Scientist: The target is a peptidase S24/S26A/S26B/S26C domain-containing protein from unclassified Candidatus Melainabacteria.

Target sequence: MEALMFSGTVKKIDNFLYLNKKLFGLKIYDSRVPAGMPATAEDSYEVFDFEDYLRADDERSFMLRVAGDSMIEAGIYDGDLIVVDKKIQPTHGVIVVAIIDGGYTVKYLRKKGNKNYLRAANPKYKDIYPESEFKIVGVVTGSVRKF

Starting minibinder: GPEPYAVIQYDPEEGIYKHYYVVKDEDGTVTILDVNTGEIKIYENADLRIEVKDSRIEIVVEEN

The two are predicted to dock like this:
Amino acid sequence: MEALMFSGTVKKIDNFLYLNKKLFGLKIYDSRVPAGMPATAEDSYEVFDFEDYLRADDERSFMLRVAGDSMIEAGIYDGDLIVVDKKIQPTHGVIVVAIIDGGYTVKYLRKKGNKNYLRAANPKYKDIYPESEFKIVGVVTGSVRKF
Amino acid sequence: GPEPYAVIQYDPEEGIYKHYYVVKDEDGTVTILDVNTGEIKIYENADLRIEVKDSRIEIVVEEN
């Protein structure tokens, strides 16, 4: 068996890669995280389910399904699964899941002095400079898409 | 048909996101393209698993 530095898992259970939380050994929330476009009503309801997970905080990592196109130049597209690590200290240049204005987003974390701001990997989106409502949920450590 | 995947891993030592395309063909061939370097690895008669272990995505190839 070859265990390499570049890693990811697929169990051959009839293409259930995205359907069962237990396939990855992590919880998979069926809430979509807006990646760029304004969320529809369906996308907006995901915020409340995600908050229950944050309160239970007994696991280091979890998965989310991405909604929108704000991270396409980082290779993360609508419908992708991302792995979020809640314990890694966020540093400049990593991709984070953050809470902004009551909603969740996936963006690059940018640091300048003592200030944090968020940047999309898509030139059609402006930088986001949140004040009191900015909270980093975790660092994105990877993603997977089946075509 | 083929089972293609796009995989991204954060490499904390290099501080970068590494990109891979991984394809398992119907004949049991697994091909891994490192998008950053252009390196291609090919494994014949192999099983492919993409796992999450220790908050990391792992591409695991088991040759038969």

Colleague: All structures and binding effects here are computed estimates, untested by experiment.

Scientist: Binder V60, in strand 6, only grazes target G8. What happens to binding with V60L?

Colleague: Predicted binding stays put, so we keep the starting design. Leucine finds no stable contact, and as the pose shifts, binder I50 loses target V144. The extra carbon seems to offer nothing here.

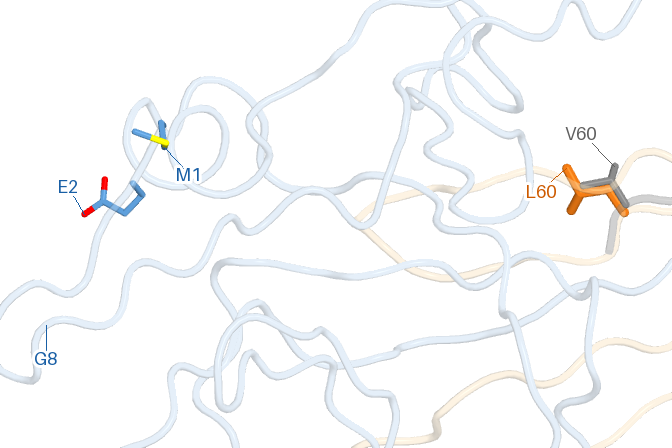
V60L near target M1, E2 and G8, with the old side chain gray, the new one orange and target residues blue. The close-ups each come from a single predicted structure, whose polar contacts are dashed; the text follows the consensus of the predictions, so the two can differ.

Scientist: Binder D34, in strand 3, has no lasting contact with the target. Would D34N hurt binding?

Colleague: No, the prediction shows no real effect. The pose moves, but asparagine also stays clear of the target, which probably explains why removing the charge matters little.

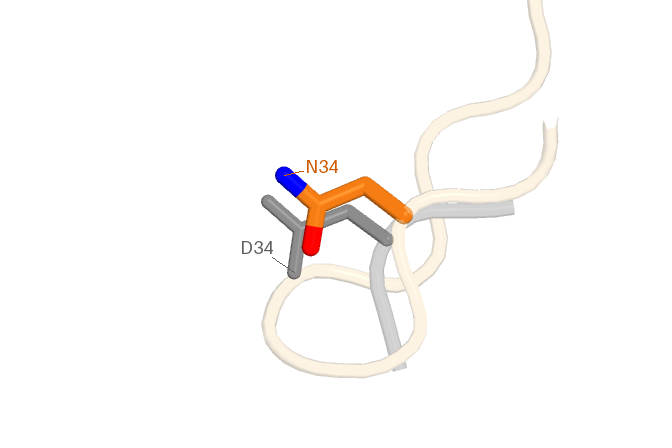
D34N, with no target residue close enough to show.

Scientist: Binder H19, in strand 2, brushes target A74 and G75. How does H19F alter the interaction?

Colleague: The predicted interaction is greatly diminished. Phenylalanine rests against A74, but the pose shifts and binder V52 loses target F24. A larger ring with no polar atoms may fit poorly beside this target loop.

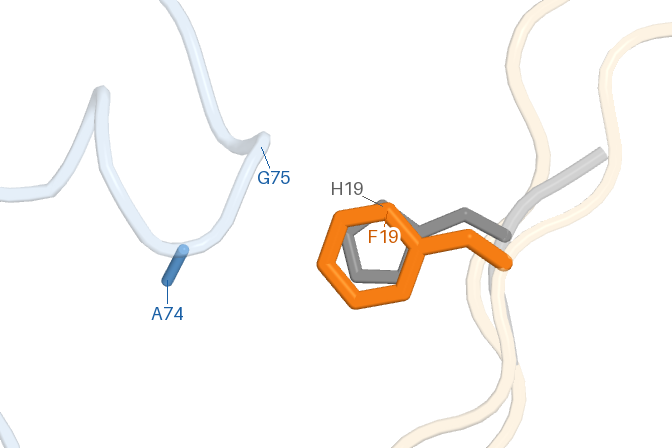
H19F beside target A74 and G75.

Scientist: Binder K24, also in strand 2, makes no regular target contact. True or false: K24F would favor binding.

Colleague: True, by the prediction, and this variant becomes the current lead. Phenylalanine makes no regular contact either, but the binder resettles and its E3 meets target K146. Removing a positive charge near target K12 might help, though the contacts don't establish a cause.

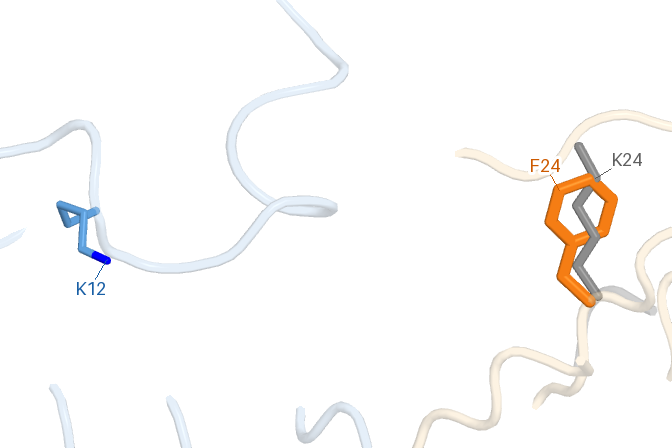
K24F with target K12.

Scientist: Binder P4, in strand 1, lies against target F147 and shares a backbone hydrogen bond with it. Is P4R an improvement?

Colleague: Yes, a predicted improvement, so the current lead now carries K24F and P4R. Arginine keeps both interactions, while binder A6 loses its packing with F147. The contacts don't explain the gain; perhaps the strand pairs more comfortably without proline's rigid ring.

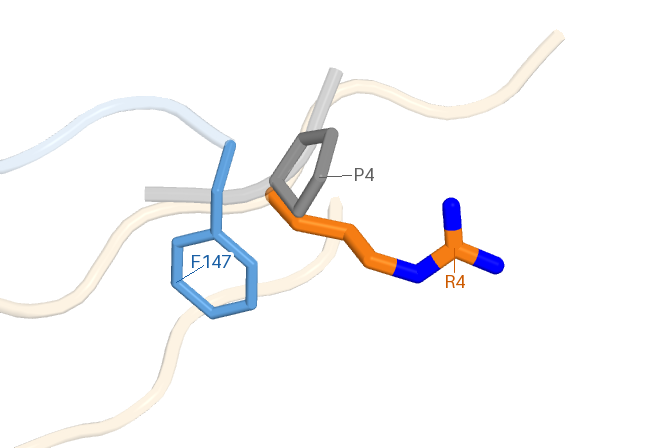
P4R beside target F147.

Scientist: Further along strand 1, binder I8 packs against target G75 and bonds to the backbone of target S143. What happens with I8T?

Colleague: Predicted binding decreases, so the current lead stands. Threonine keeps the backbone bond and adds another hydrogen bond to S143, but gives up G75. The pose shifts, bringing binder V52 against target F24. In this setting, the polar contact may not repay the lost packing.

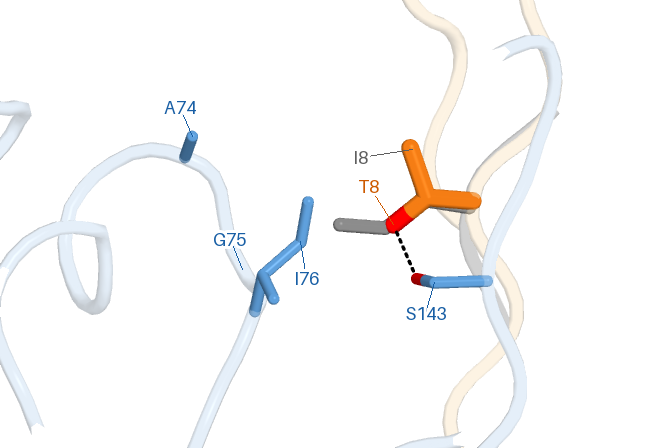
I8T among target A74, G75, I76 and S143.

Scientist: Binder Y5, in the same strand, leans on target K146. Would Y5Q hurt?

Colleague: Yes, it's predicted to hurt badly. Glutamine still reaches K146, in an altered pose. An aromatic ring offers a broad face to lysine's chain and charged tip, which a flexible amide probably can't match.

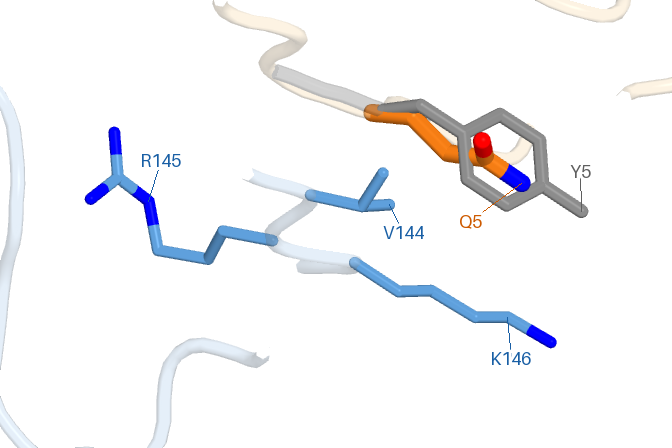
Y5Q near target V144, R145 and K146, with the old binder superimposed on the new pose.

Scientist: Binder Y21, in strand 2, sits against target F147. How does Y21I change the interaction?

Colleague: It leaves the predicted strength essentially unaltered, and we keep tyrosine. Isoleucine also meets F147 as the pose adjusts, so this contact doesn't appear to need an aromatic ring.

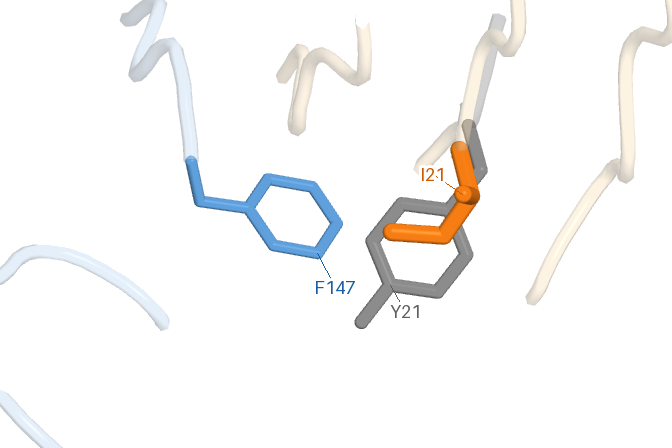
Y21I next to target F147.

Scientist: Binder S55, in a loop, hydrogen-bonds to target S61 and D85, packs against D85, and bonds through its backbone to target T141. True or false: S55Y would favor binding.

Colleague: False; predicted binding is about the same, so serine stays. Tyrosine keeps the T141 bond and replaces the other interactions with packing against target R60 and S61. That looks like an even trade.

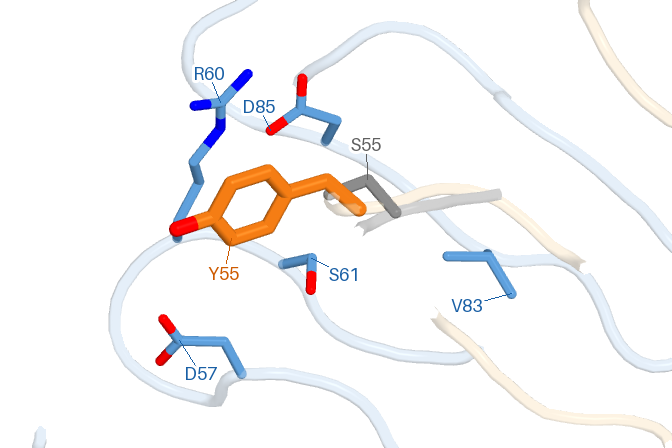
S55Y among target R60, S61 and D85.

Scientist: Binder L48, in strand 5, has no persistent target contact. Does L48Q improve binding?

Colleague: No, it's a large predicted regression. Glutamine makes no stable contact either, although the shifted pose puts binder Y5 against target V144 and binder A6 against target F147. Those contacts don't explain the loss. Leucine may support the binder's own fold in a way a polar residue cannot.

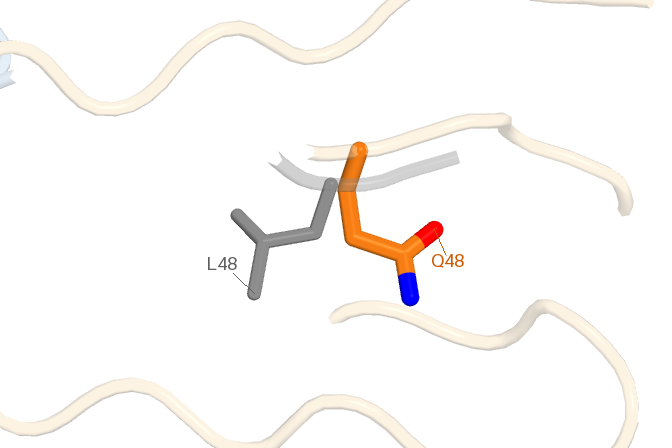
L48Q, with the old binder superimposed on the new pose and no target residue close enough to show.

Scientist: Binder V7, in strand 1, just skims target S143 and V144. What does V7P do?

Colleague: Predicted binding drops sharply. Proline skims the same residues, and binder A6 regains target F147 in a changed pose. But proline lacks a backbone NH and restricts backbone angles, so it probably distorts the strand that pairs with the target.

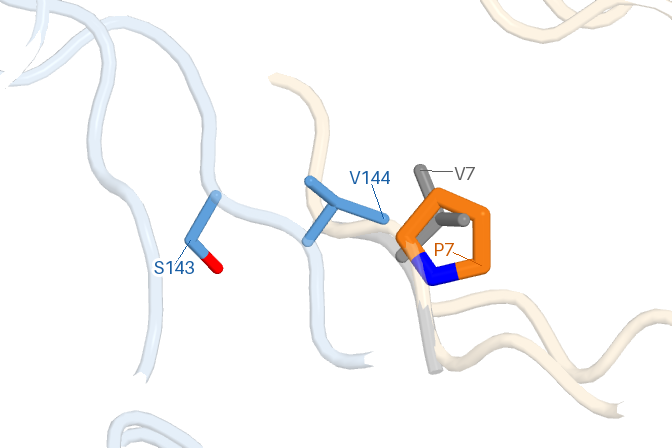
V7P beside target S143 and V144.

Scientist: Binder E51, in strand 5, holds no consistent target contact. Would E51R hurt?

Colleague: No, likely no real effect, and the current lead is unchanged. Arginine finds no partner on the target either, so the reversed charge presumably faces solvent.

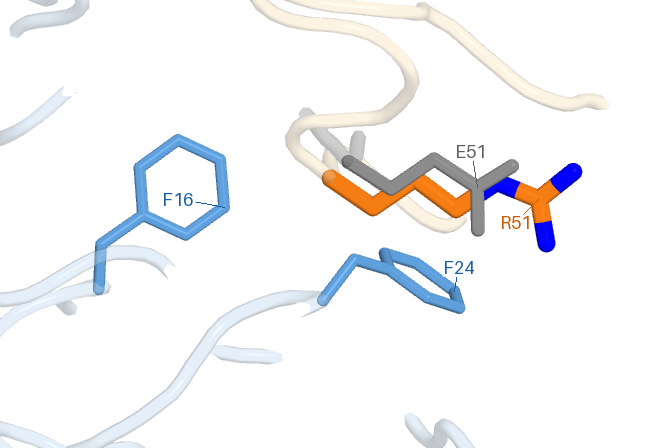
E51R near target F16 and F24.

Scientist: Binder Y17, in strand 2, packs against target V94 and I95 and hydrogen-bonds to the backbones of target I95 and V140. How does Y17E affect the interaction?

Colleague: The predicted interaction is severely weakened, and the binder can't be placed reliably, so new contacts are unknown. Tyrosine combines a ring for nonpolar packing with a hydroxyl that can donate and accept hydrogen bonds. Shorter, charged glutamate probably can't fill either role here.

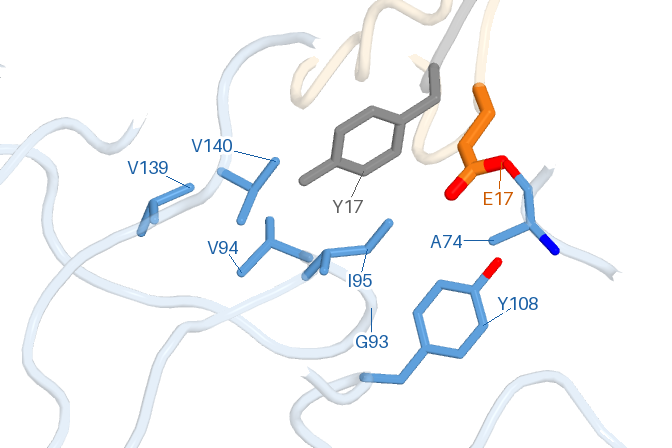
Y17E near target V94, I95 and V140, with the variant superimposed on the earlier design's pose.

Scientist: Take I8S, D47V and S55W together. Binder I8 touches target G75 and S143, binder D47 in strand 5 has no firm contact, and binder S55 engages target S61, D85 and T141. True or false: this favors binding.

Colleague: False; it's predicted to disfavor binding. The pose shifts, and serine trades G75 for an extra hydrogen bond to S143. Valine stays off the target. Tryptophan lies against target R60 and D85, keeping only the T141 hydrogen bond. The change at position 8 resembles I8T, but no single mutation can be blamed.

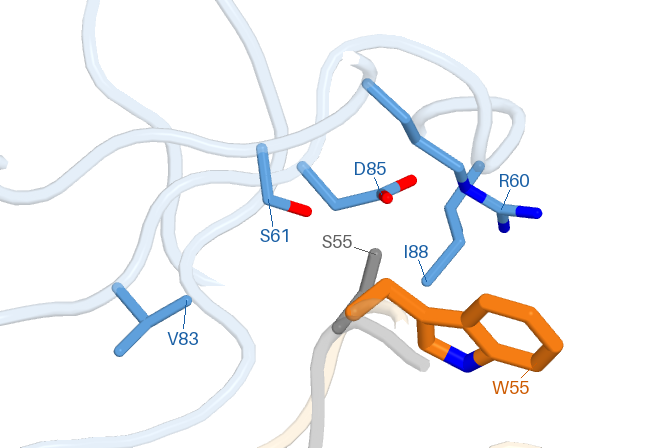
S55W among target R60, S61 and D85.

Scientist: Now combine I8T, Y21D and V23T. Binder I8 again touches target G75 and S143, binder Y21 meets target F147, and binder V23 in strand 2 has no stable contact. Is this an improvement?

Colleague: Yes, predicted binding improves, and all three mutations join the current lead. Binder T8 again exchanges G75 for the extra S143 bond, while binder D21 and T23 make no lasting contact. The pose shifts and binder A6 returns to F147. Since I8T alone was unfavorable, its effect may depend on its surroundings, or the other mutations may outweigh it. Credit can't be assigned individually.

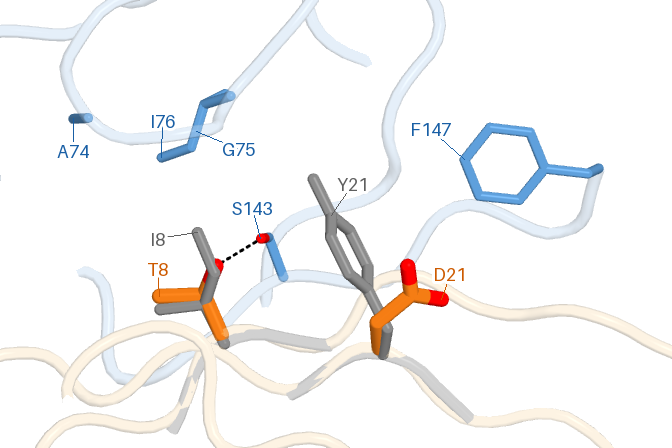
I8T and Y21D with target G75, S143 and F147.

Scientist: Binder R4 packs and backbone-bonds with target F147, binder Y17 engages target V94, I95 and V140, and binder E51 now grazes target F24. What happens with R4K, Y17E and E51M?

Colleague: Predicted binding falls steeply. Lysine preserves the F147 interactions and methionine reaches target F16, but glutamate only brushes target A74. In the shifted pose, binder Y10 leaves target V94 for A74 and I76, binder V7 meets target V144, and binder T8 loses its extra S143 bond. Y17E is the likeliest cause, given its effect alone.

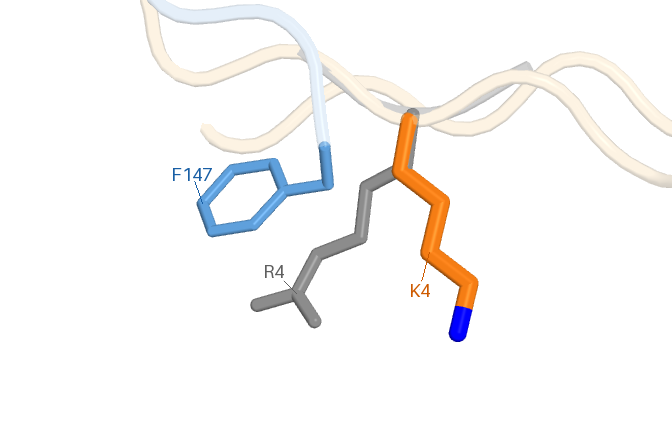
R4K beside target F147, with the old binder superimposed on the new pose.

Scientist: Binder Y5 leans on target K146, binder V7 skims target S143 and V144, and binder I57 in strand 6 packs against target V83, G142 and S143. Would Y5D, V7S and I57L together hurt?

Colleague: Yes, they're predicted to hurt greatly, and no trustworthy pose emerges. Losing the Y5 ring is suspect, as with Y5Q. Serine also favors strands less than valine, and leucine branches differently from isoleucine, but these effects can't be separated.

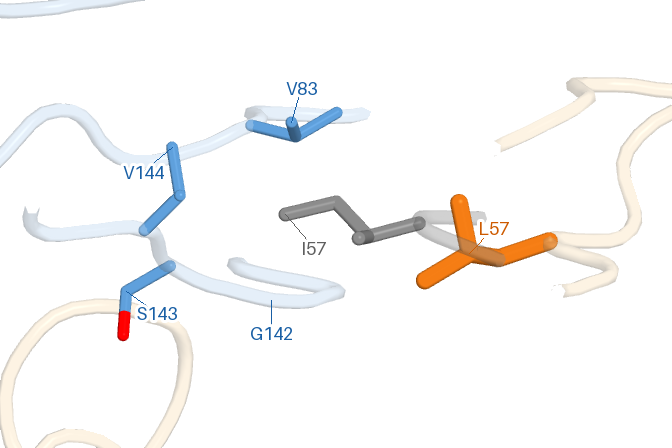
I57L near target V83, G142 and S143, with the variant superimposed on the earlier design's pose.

Scientist: Binder V7 still lightly touches target S143 and V144. How does V7I alone alter the interaction?

Colleague: The predicted strength is about the same, so valine stays. The pose shifts, but isoleucine makes the same light contacts. Both residues are beta-branched and probably support the strand equally well.

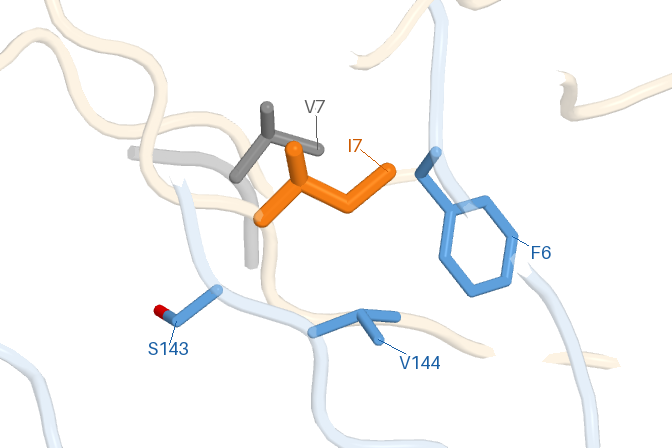
V7I near target F6, S143 and V144.

Scientist: Which design comes out best, and what does this target want?

Colleague: The best carries P4R, I8T, Y21D, V23T and K24F. Its interface is confidently modeled, and it's predicted to bind far better than the starting design.

Final sequence: GPERYAVTQYDPEEGIYKHYDVTFDEDGTVTILDVNTGEIKIYENADLRIEVKDSRIEIVVEEN

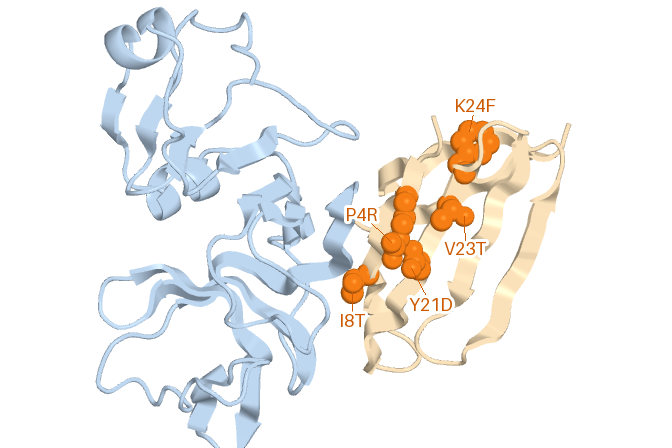
The final complex, with the target pale blue, the binder pale orange and side chains that differ from the start as orange spheres.

Colleague: The predictions favor an extended first strand, with binder R4, A6, T8 and Y10 pairing through their backbones with target F147, R145, S143 and T141. Arginine is preferred to proline at binder position 4, and valine or isoleucine suits position 7. Threonine at position 8 is favored only in the variant that also has Y21D and V23T.

They also favor tyrosine at binder position 5, against target K146, and at 17, against target V94 and I95. Binder Y10 covers V94 too, binder I50 and V52 offer nonpolar surface to target F24, and binder I57 meets target V83, though none of these four was varied alone. Binder position 55 accepts serine's hydrogen bonds or tyrosine's packing, and phenylalanine beats lysine at 24 without a stable contact.

The predictions disfavor proline at binder position 7, phenylalanine at 19, glutamine at 48 and, above all, giving up the tyrosine at 5 or 17.